Nanobody substitutions against an NtrC family response regulator

The target is a DNA-binding response regulator of the NtrC family, and the sequence here may cover just one domain. Its binding site is mostly helical, with acidic side chains beside a hydrophobic patch.

Target sequence: MLIGSARLSRTDENAITMSYNFQGKQILVLEDDALLAMDMEDFLSDLGVNVVGPVSHIGAALEKINATDLDGAVIDLNLRGELSFPVIEELKAANIPFVICSGYAEIPGVRAQLDGLTVVSKPCDFDNLSHVLANEFLLTN

Starting nanobody (VHH): QLQLVESGGGLVQAGGSMRLSCAASRNDTIVYMGWHRQAPGKQRELVAKIVGVINVTADSVKGRFTISRDNTKNTVYLQMNSLKVEDTAVYYCAAKLIRHSPIYWGQGTQVTVSS

In silico complex, binder last:
């Protein structure tokens, strides 16, 4: 393509989309709000993910981590006032990639503990979330 | 209420190309938009969809069909290349909203690939 003579036409197709393979990935969902958990399950299932859970509390999440070969996790930070750090530490120890969902009010009290982690603000935008999940759960196939 | 307006379709020779468009009447809370097809006597099957920013394409059309979305996120396109007679079907635009909503369907557009 000659730069001086070439013209890039704007088309209706210039929105950026990505091609990643989530089919069959085992992804844990920890979310205590039933409607948000259903939303997350629907979204991930449409990507082809096998959703593990959703589970609503720390004990259930730890059981799934021990019982399942997880490819990743989407973890709510605040579970009705109980912070999910025990789950986060177990995921780190198992080398399972994860994304943390957090409300604005929760972060100032725990900022140092979240340093270096991938955090998405609630309410989750699906375009942003799918982008973050693709980057965090790198595809090897 | 979500309305889907399809355009494109028609008759094309094998090996040819065709492009379908589908415009949604709104774009808030859409989980996905995409295309399904139904050949005579067969069940409707997924062709391609965009979920968030992720493209999901059926194995039967990978490498030949490409789905894309415009900047407003109201419109999806299906570029169909290297068309085969077995691609002949009615193509339906589909969209799904959050909260376990039903799949919304367009009216369907006939694509006929002649040998």
């Amino acid at each position: 393509m000659l730069i001086g003579s070439a013209r890039l036409s704007r088309t209706d197709e210039n929105a950026i989309t990505m091609s990643y393979n989530f089919q069959g990935k085992q992804i844990l969902v920890l979310e205590d709000d039933a409607l948000l958990a259903m939303d997350m399950e629907d979204f991930l299932s449409d990507l082809g993910v096998n959703v593990v859970g959703p589970v609503s509390h720390i004990g259930a999440a730890l059981e799934k981590i021990n019982a399942t070969d997880l490819d990743g996790a989407v973890i709510d930070l605040n579970l009705r006032g109980e912070l999910s750090f025990p789950v986060i530490e177990e995921l780190k120890a198992a080398n399972i990639p994860f994304v943390i969902c957090s409300g604005y009010a929760e972060i100032p009290g725990v900022r140092a503990q979240l340093d270096g982690l991938t955090v998405v603000s609630k309410p989750c935008d699906f375009d942003n979330l799918s982008h973050v999940l693709a980057n965090e759960f790198l595809l090897t196939n | 209420q979500l309305q889907l307006v399809e355009s494109g379709g028609g008759l094309v020779q094998a090996g040819g190309s065709m492009r379908l468009s589908c415009a949604a009447s709104r774009n808030d809370t859409i989980v996905y938009m995409g295309w399904h097809r139904q050949a005579p006597g067969k069940q409707r099957e997924l062709v391609a969809k965009i979920v968030g920013v992720i493209n999901v394409t059926a194995d039967s059309v990978k490498g030949r069909f490409t789905i894309s979305r415009d900047n407003t996120k109201n419109t999806v396109y299906l570029q169909m290349n290297s068309l085969k007679v077995e691609d002949t079907a009615v193509y339906y635009c589909a969209a799904k909203l959050i909260r376990h909503s039903p799949i919304y369907w367009g009216q369907g557009t006939q694509v006929t690939v002649s040998s």

Numbering runs sequentially along each chain, with no antibody scheme. Nothing here rests on measurement: every structure and every effect is predicted.

In the starting model, the binder's CDR2 covers target F43, L47 and S130 and runs alongside T17 and M18. CDR1 meets target F43, D46 and F126, while CDR3 faces the target's acidic D39, D42 and D46. Each variant is built on, and compared with, the best design so far, which I call the template.

1. K96G is likely a large setback for predicted binding. In the template, K96 in the binder's CDR3 forms a salt bridge with target D46. Glycine removes the side chain, and the variant cannot be placed reliably on the target. Losing a positive charge beside an acidic helix is a plausible cause, though a floppier loop could contribute.

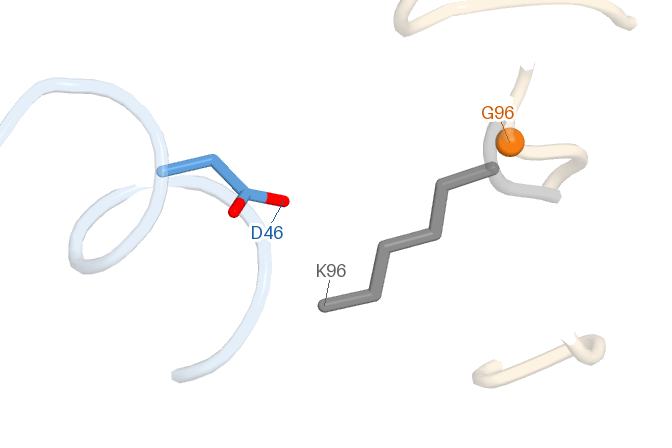
K96G laid onto the template's pose beside target D46, with the old side chain in gray, the new residue in orange and the target in blue. These views use one predicted model apiece and draw its polar contacts as dashes; the text goes by what most predictions agree on, which may be fewer bonds.

2. My guess from the modelling is that Y32W+N55P strengthens binding. In CDR1, tryptophan keeps the tyrosine's contact with target D46 and adds a hydrogen bond to it. In CDR2, proline gives up the asparagine's hydrogen bonds to target T17 and the M18 backbone and finds no steady partner. Binder I50 and V53 also let go of that stretch. The new bond may outweigh those losses, but neither substitution is tested alone, so neither gets the credit. Both enter the template.

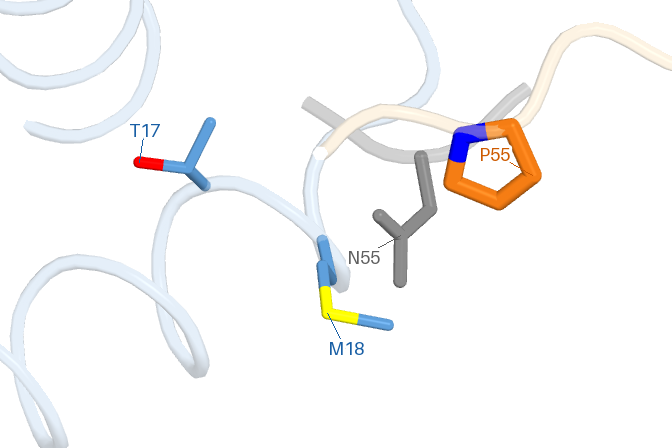
N55P with target T17 and M18.

3. Consider V51K. Relative to the template, predicted affinity is sharply lowered. The binder's V51, in CDR2, rests against target D46 and L47, and with lysine no dependable binding arrangement emerges. A nearby acid might seem to invite lysine, but I infer that this spot needs a compact, nonpolar side chain.

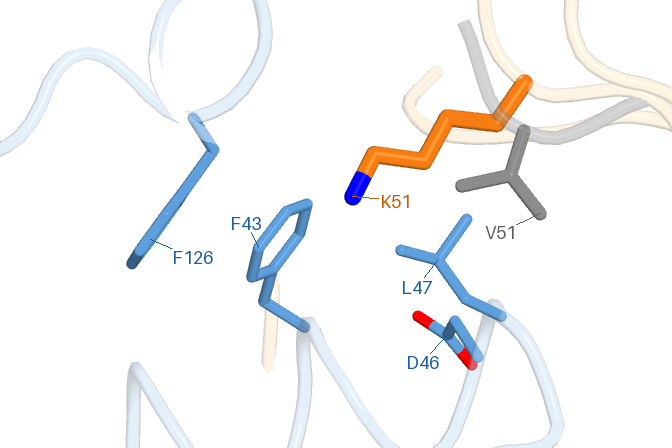
V51K laid onto the template's pose, with target F43, D46, L47 and F126.

4. The binder with W32R is predicted to be a much weaker hit than the template. The CDR1 tryptophan lies against target D46 and hydrogen-bonds to it, whereas the arginine variant has no trustworthy docked structure. Arginine could in principle pair with aspartate, so the aromatic ring shared by tyrosine and tryptophan probably supplies something that charge cannot.

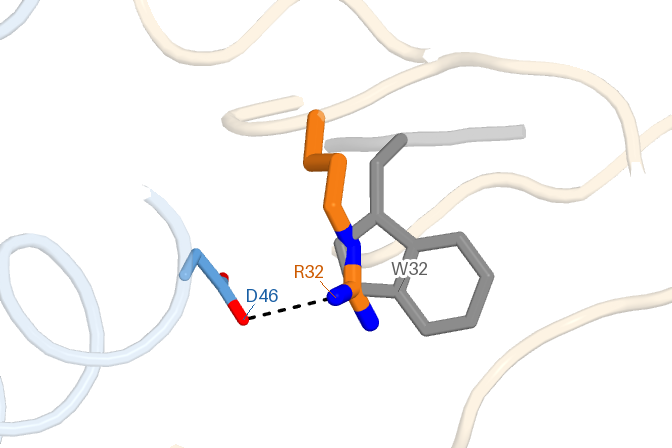
W32R with target D46.

5. Now, when it comes to V51I, modelled binding gets far worse. Valine's fit against target D46 and L47 gives way to an uncertain placement of the whole binder. Isoleucine is also hydrophobic and branched, and only one carbon larger, which suggests a tight size limit at this CDR2 position.

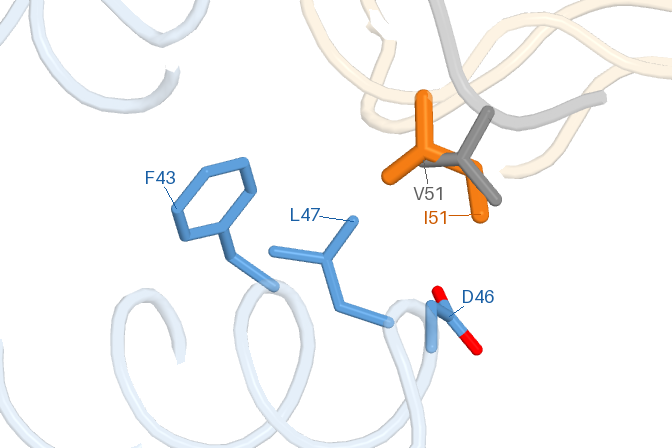
V51I with target F43, D46 and L47.

6. G52I is likely a major setback for computed affinity. This CDR2 glycine only grazes target D127, yet isoleucine leaves the complex without a reliable structure. A glycine with little contact can still matter, either by letting the loop approach closely or by adopting backbone angles that other residues resist.

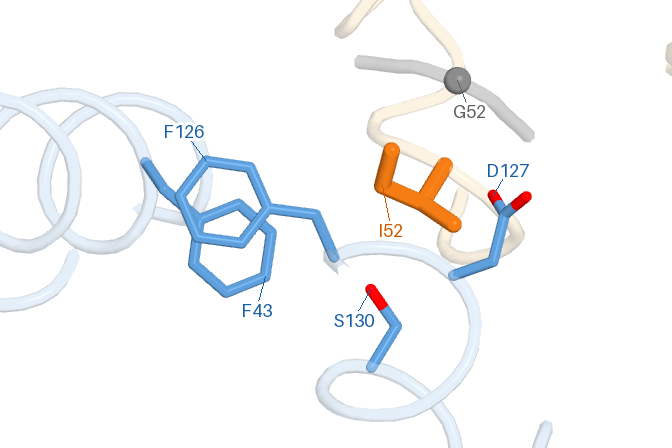
G52I with target F43, F126, D127 and S130.

7. Going by the prediction, my guess is that R99G strengthens binding. In the current template, this CDR3 arginine contacts target D39, D42, F43 and F126, forming salt bridges with D42 and D46. Glycine offers just a backbone hydrogen bond to target D39. Elsewhere, binder V31 gains contact with target F43 and binder I54 with target Y20, while binder K96 loses its bridge to target D46. The contacts alone don't explain the gain, though removing a bulky residue may let its neighbors settle. R99G joins the template.

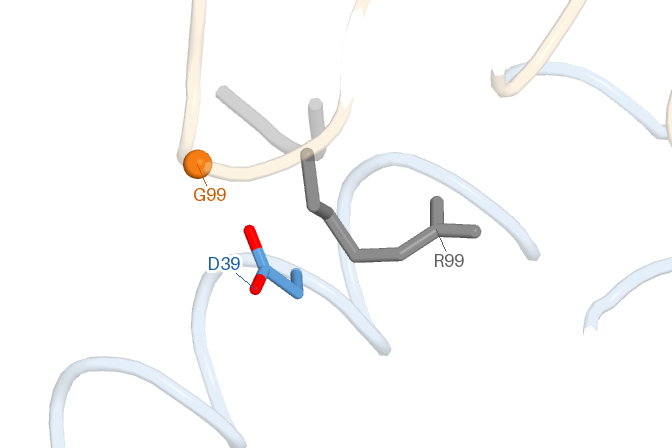
R99G with target D39, the previous binder laid onto the new pose.

8. Consider G52S. Expected affinity falls far below the template's. Glycine lightly brushes target F43, F126, D127 and S130. Serine presses against F126 and hydrogen-bonds to the target's F126 and D127 backbone and to the D127 and S130 side chains. However, binder V31, K49 and V53 lose their respective links to target F43, D46 and S130. Even a small side chain seems to disturb the surrounding fit.

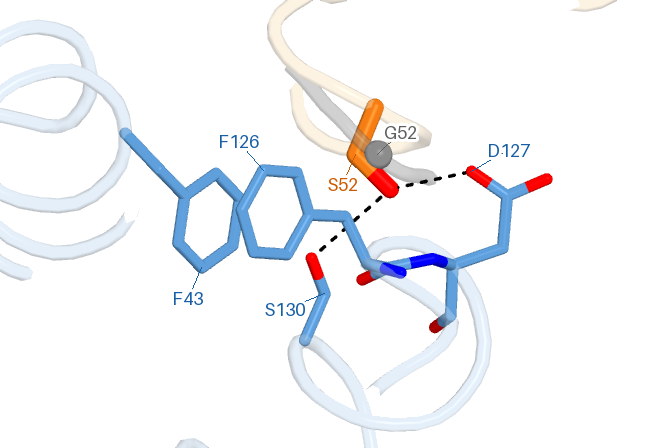
G52S with target F43, F126, D127 and S130.

9. The binder with H100E comes out as a far weaker predicted hit than the template. The CDR3 histidine sits against target M38 and D42, hydrogen-bonds to D42 and reaches target D39 through its backbone. Glutamate holds no lasting contact, most likely because those aspartates repel it.

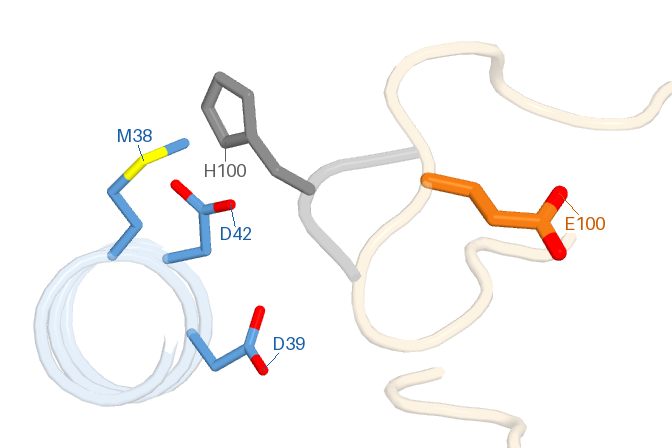
H100E with target M38, D39 and D42.

10. When it comes to V51M, predicted binding gets much worse. Valine nestles among target F43, D46 and L47 in this template, and the methionine variant finds no convincing way to dock. Since a flexible hydrophobic chain fares badly too, limited room remains the simplest reading of this position.

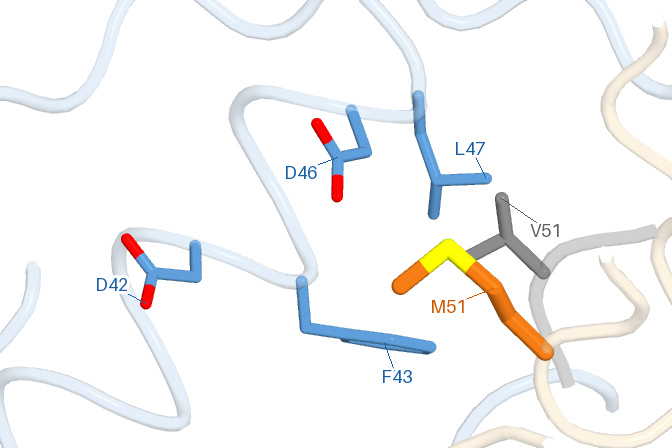
V51M with target D42, F43, D46 and L47.

11. G52P is likely a severe setback, as modelled. Glycine skims target F43, F126, D127 and S130, but with proline the binder's position is unresolved. Proline adds bulk and restricts the backbone, so either could be responsible, in keeping with the isoleucine and serine results.

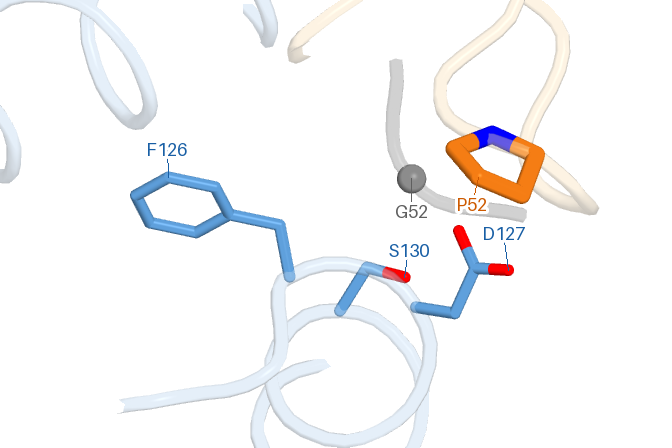
G52P laid onto the template's pose, with target F126, D127 and S130.

12. My expectation is that V53P greatly weakens binding. The CDR2 valine touches target D127 and H131, and its backbone hydrogen-bonds to target S130. The proline variant yields no dependable complex. Proline lacks an amide hydrogen and may reshape the turn, either of which could disrupt that bond.

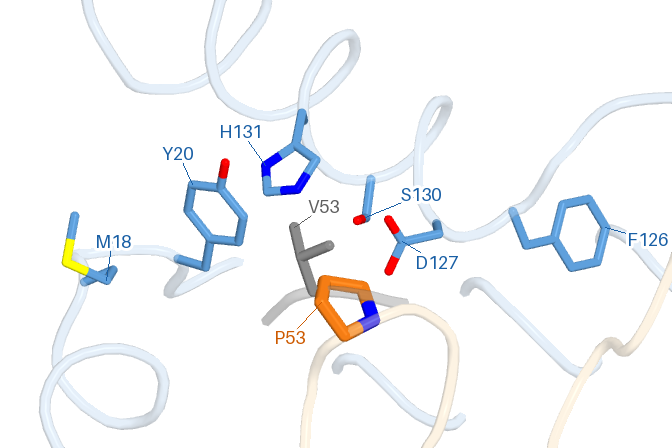
V53P with target M18, Y20, F126, D127, S130 and H131.

13. Consider I54Y. Against the template, computed affinity is greatly lowered. This CDR2 isoleucine tucks among target Y20, F22, L47 and S130. Tyrosine keeps F22 and S130, picks up target M18 and A134, and hydrogen-bonds to the target's T17 backbone, but loses Y20 and L47. I suspect the longer ring cannot sit where isoleucine does, and its new contacts are a poor exchange.

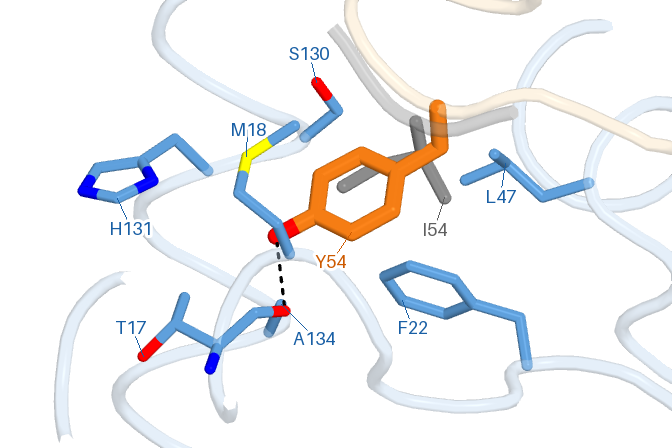
I54Y with target T17, M18, F22, L47, S130, H131 and A134.

14. The binder with H100R is predicted to be a hit comparable to the template. Arginine keeps histidine's contact with target M38 and D42, and trades the hydrogen bonds to target D39 and D42 for a salt bridge with D42. Binder V53 gains packing against target S130, but binder K96 loses the bridge it now makes to target D42. One charge pair may simply replace another. The template keeps histidine.

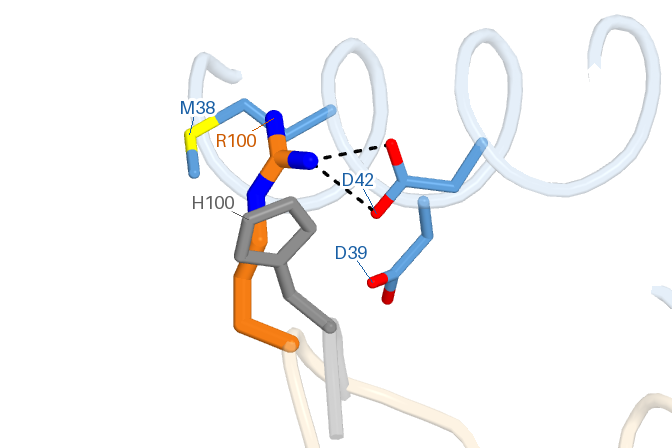
H100R with target M38, D39 and D42.

15. Now, with G99E, modelled binding gets far worse. Glycine's backbone hydrogen bond to target D39 dwindles to a glancing touch. Binder V31 loses target F43, binder K96 switches from target D42 to D46, and binder V53 gains packing against target S130. As at binder position 100, a negative charge probably sits badly against the acidic helix.

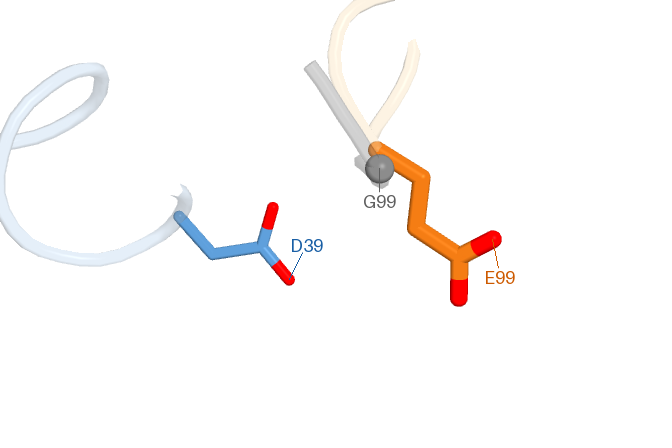
G99E with target D39.

16. V31M is likely an improvement in predicted binding. The CDR1 valine contacts target F43 and F126, and methionine keeps both while extending to target D39 and D42. Its longer, flexible chain appears to cover more of the helix without giving up the aromatic rings. V31M is carried into the template.

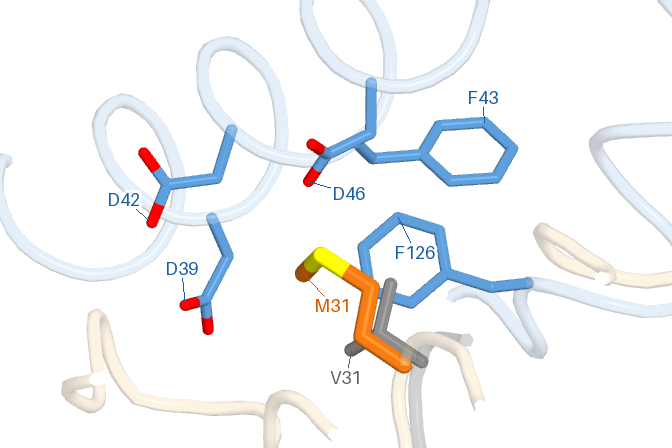
V31M with target D39, D42, F43, D46 and F126.

17. My guess from the model is that M31R weakens binding by a wide margin. Arginine forms salt bridges with target D39 and D42 but abandons methionine's packing, including that against target F43 and F126. Binder K73 and K96 lose their bridges to target D127 and D42, respectively, and binder H100 loses its backbone bond to target D39. Covering the phenylalanines seems to matter more here than adding charge pairs.

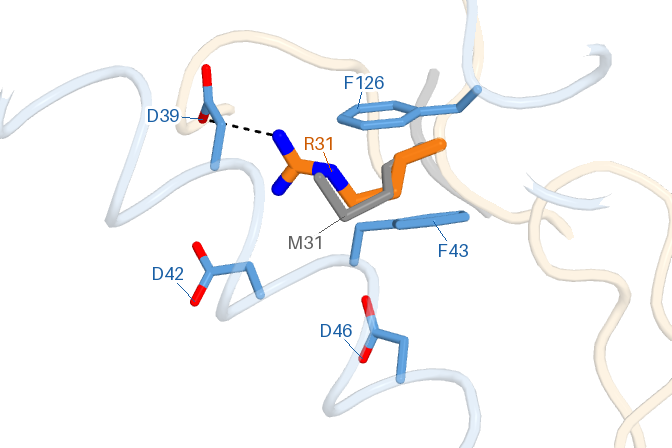
M31R with target D39, D42, F43, D46 and F126.

The best design of the series is variant 16, which carries V31M+Y32W+N55P+R99G. It is predicted to bind far better than the start, and its interface is modelled with confidence.

Final sequence: QLQLVESGGGLVQAGGSMRLSCAASRNDTIMWMGWHRQAPGKQRELVAKIVGVIPVTADSVKGRFTISRDNTKNTVYLQMNSLKVEDTAVYYCAAKLIGHSPIYWGQGTQVTVSS

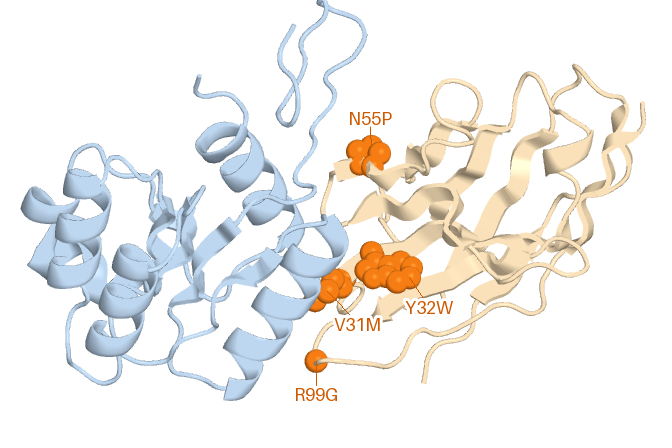
The whole final complex, with the target in pale blue, the binder in pale orange and the side chains that differ from the start as orange spheres.

So what does this target want? Over its hydrophobic patch, the predictions favor nonpolar side chains of well-matched size: methionine at binder position 31 against target F43 and F126, valine at binder 51 against target F43 and L47, and isoleucine at binder 54 against target L47 and S130. They also favor keeping binder G52, along with V53 and its backbone bond to target S130. Binder position 32 suits an aromatic ring beside target D46, though tryptophan's advantage is seen only together with N55P.

Along the acidic helix, the predictions favor lysine at binder position 96, glycine at 99, and histidine or arginine at 100. The final model also pairs binder K49 with target D46, binder R69 and K73 with target D127, and binder I98 with target F126, although no variant tests those positions.

The binder changes to avoid, on these predictions, are larger residues at 51, 52 or 54, proline at 52 or 53, glutamate at 99 or 100, and removal of the K96 side chain. The site's acidity is no general invitation to add positive charge either: arginine at 31 or 32 and lysine at 51 are all expected to cost a great deal of affinity.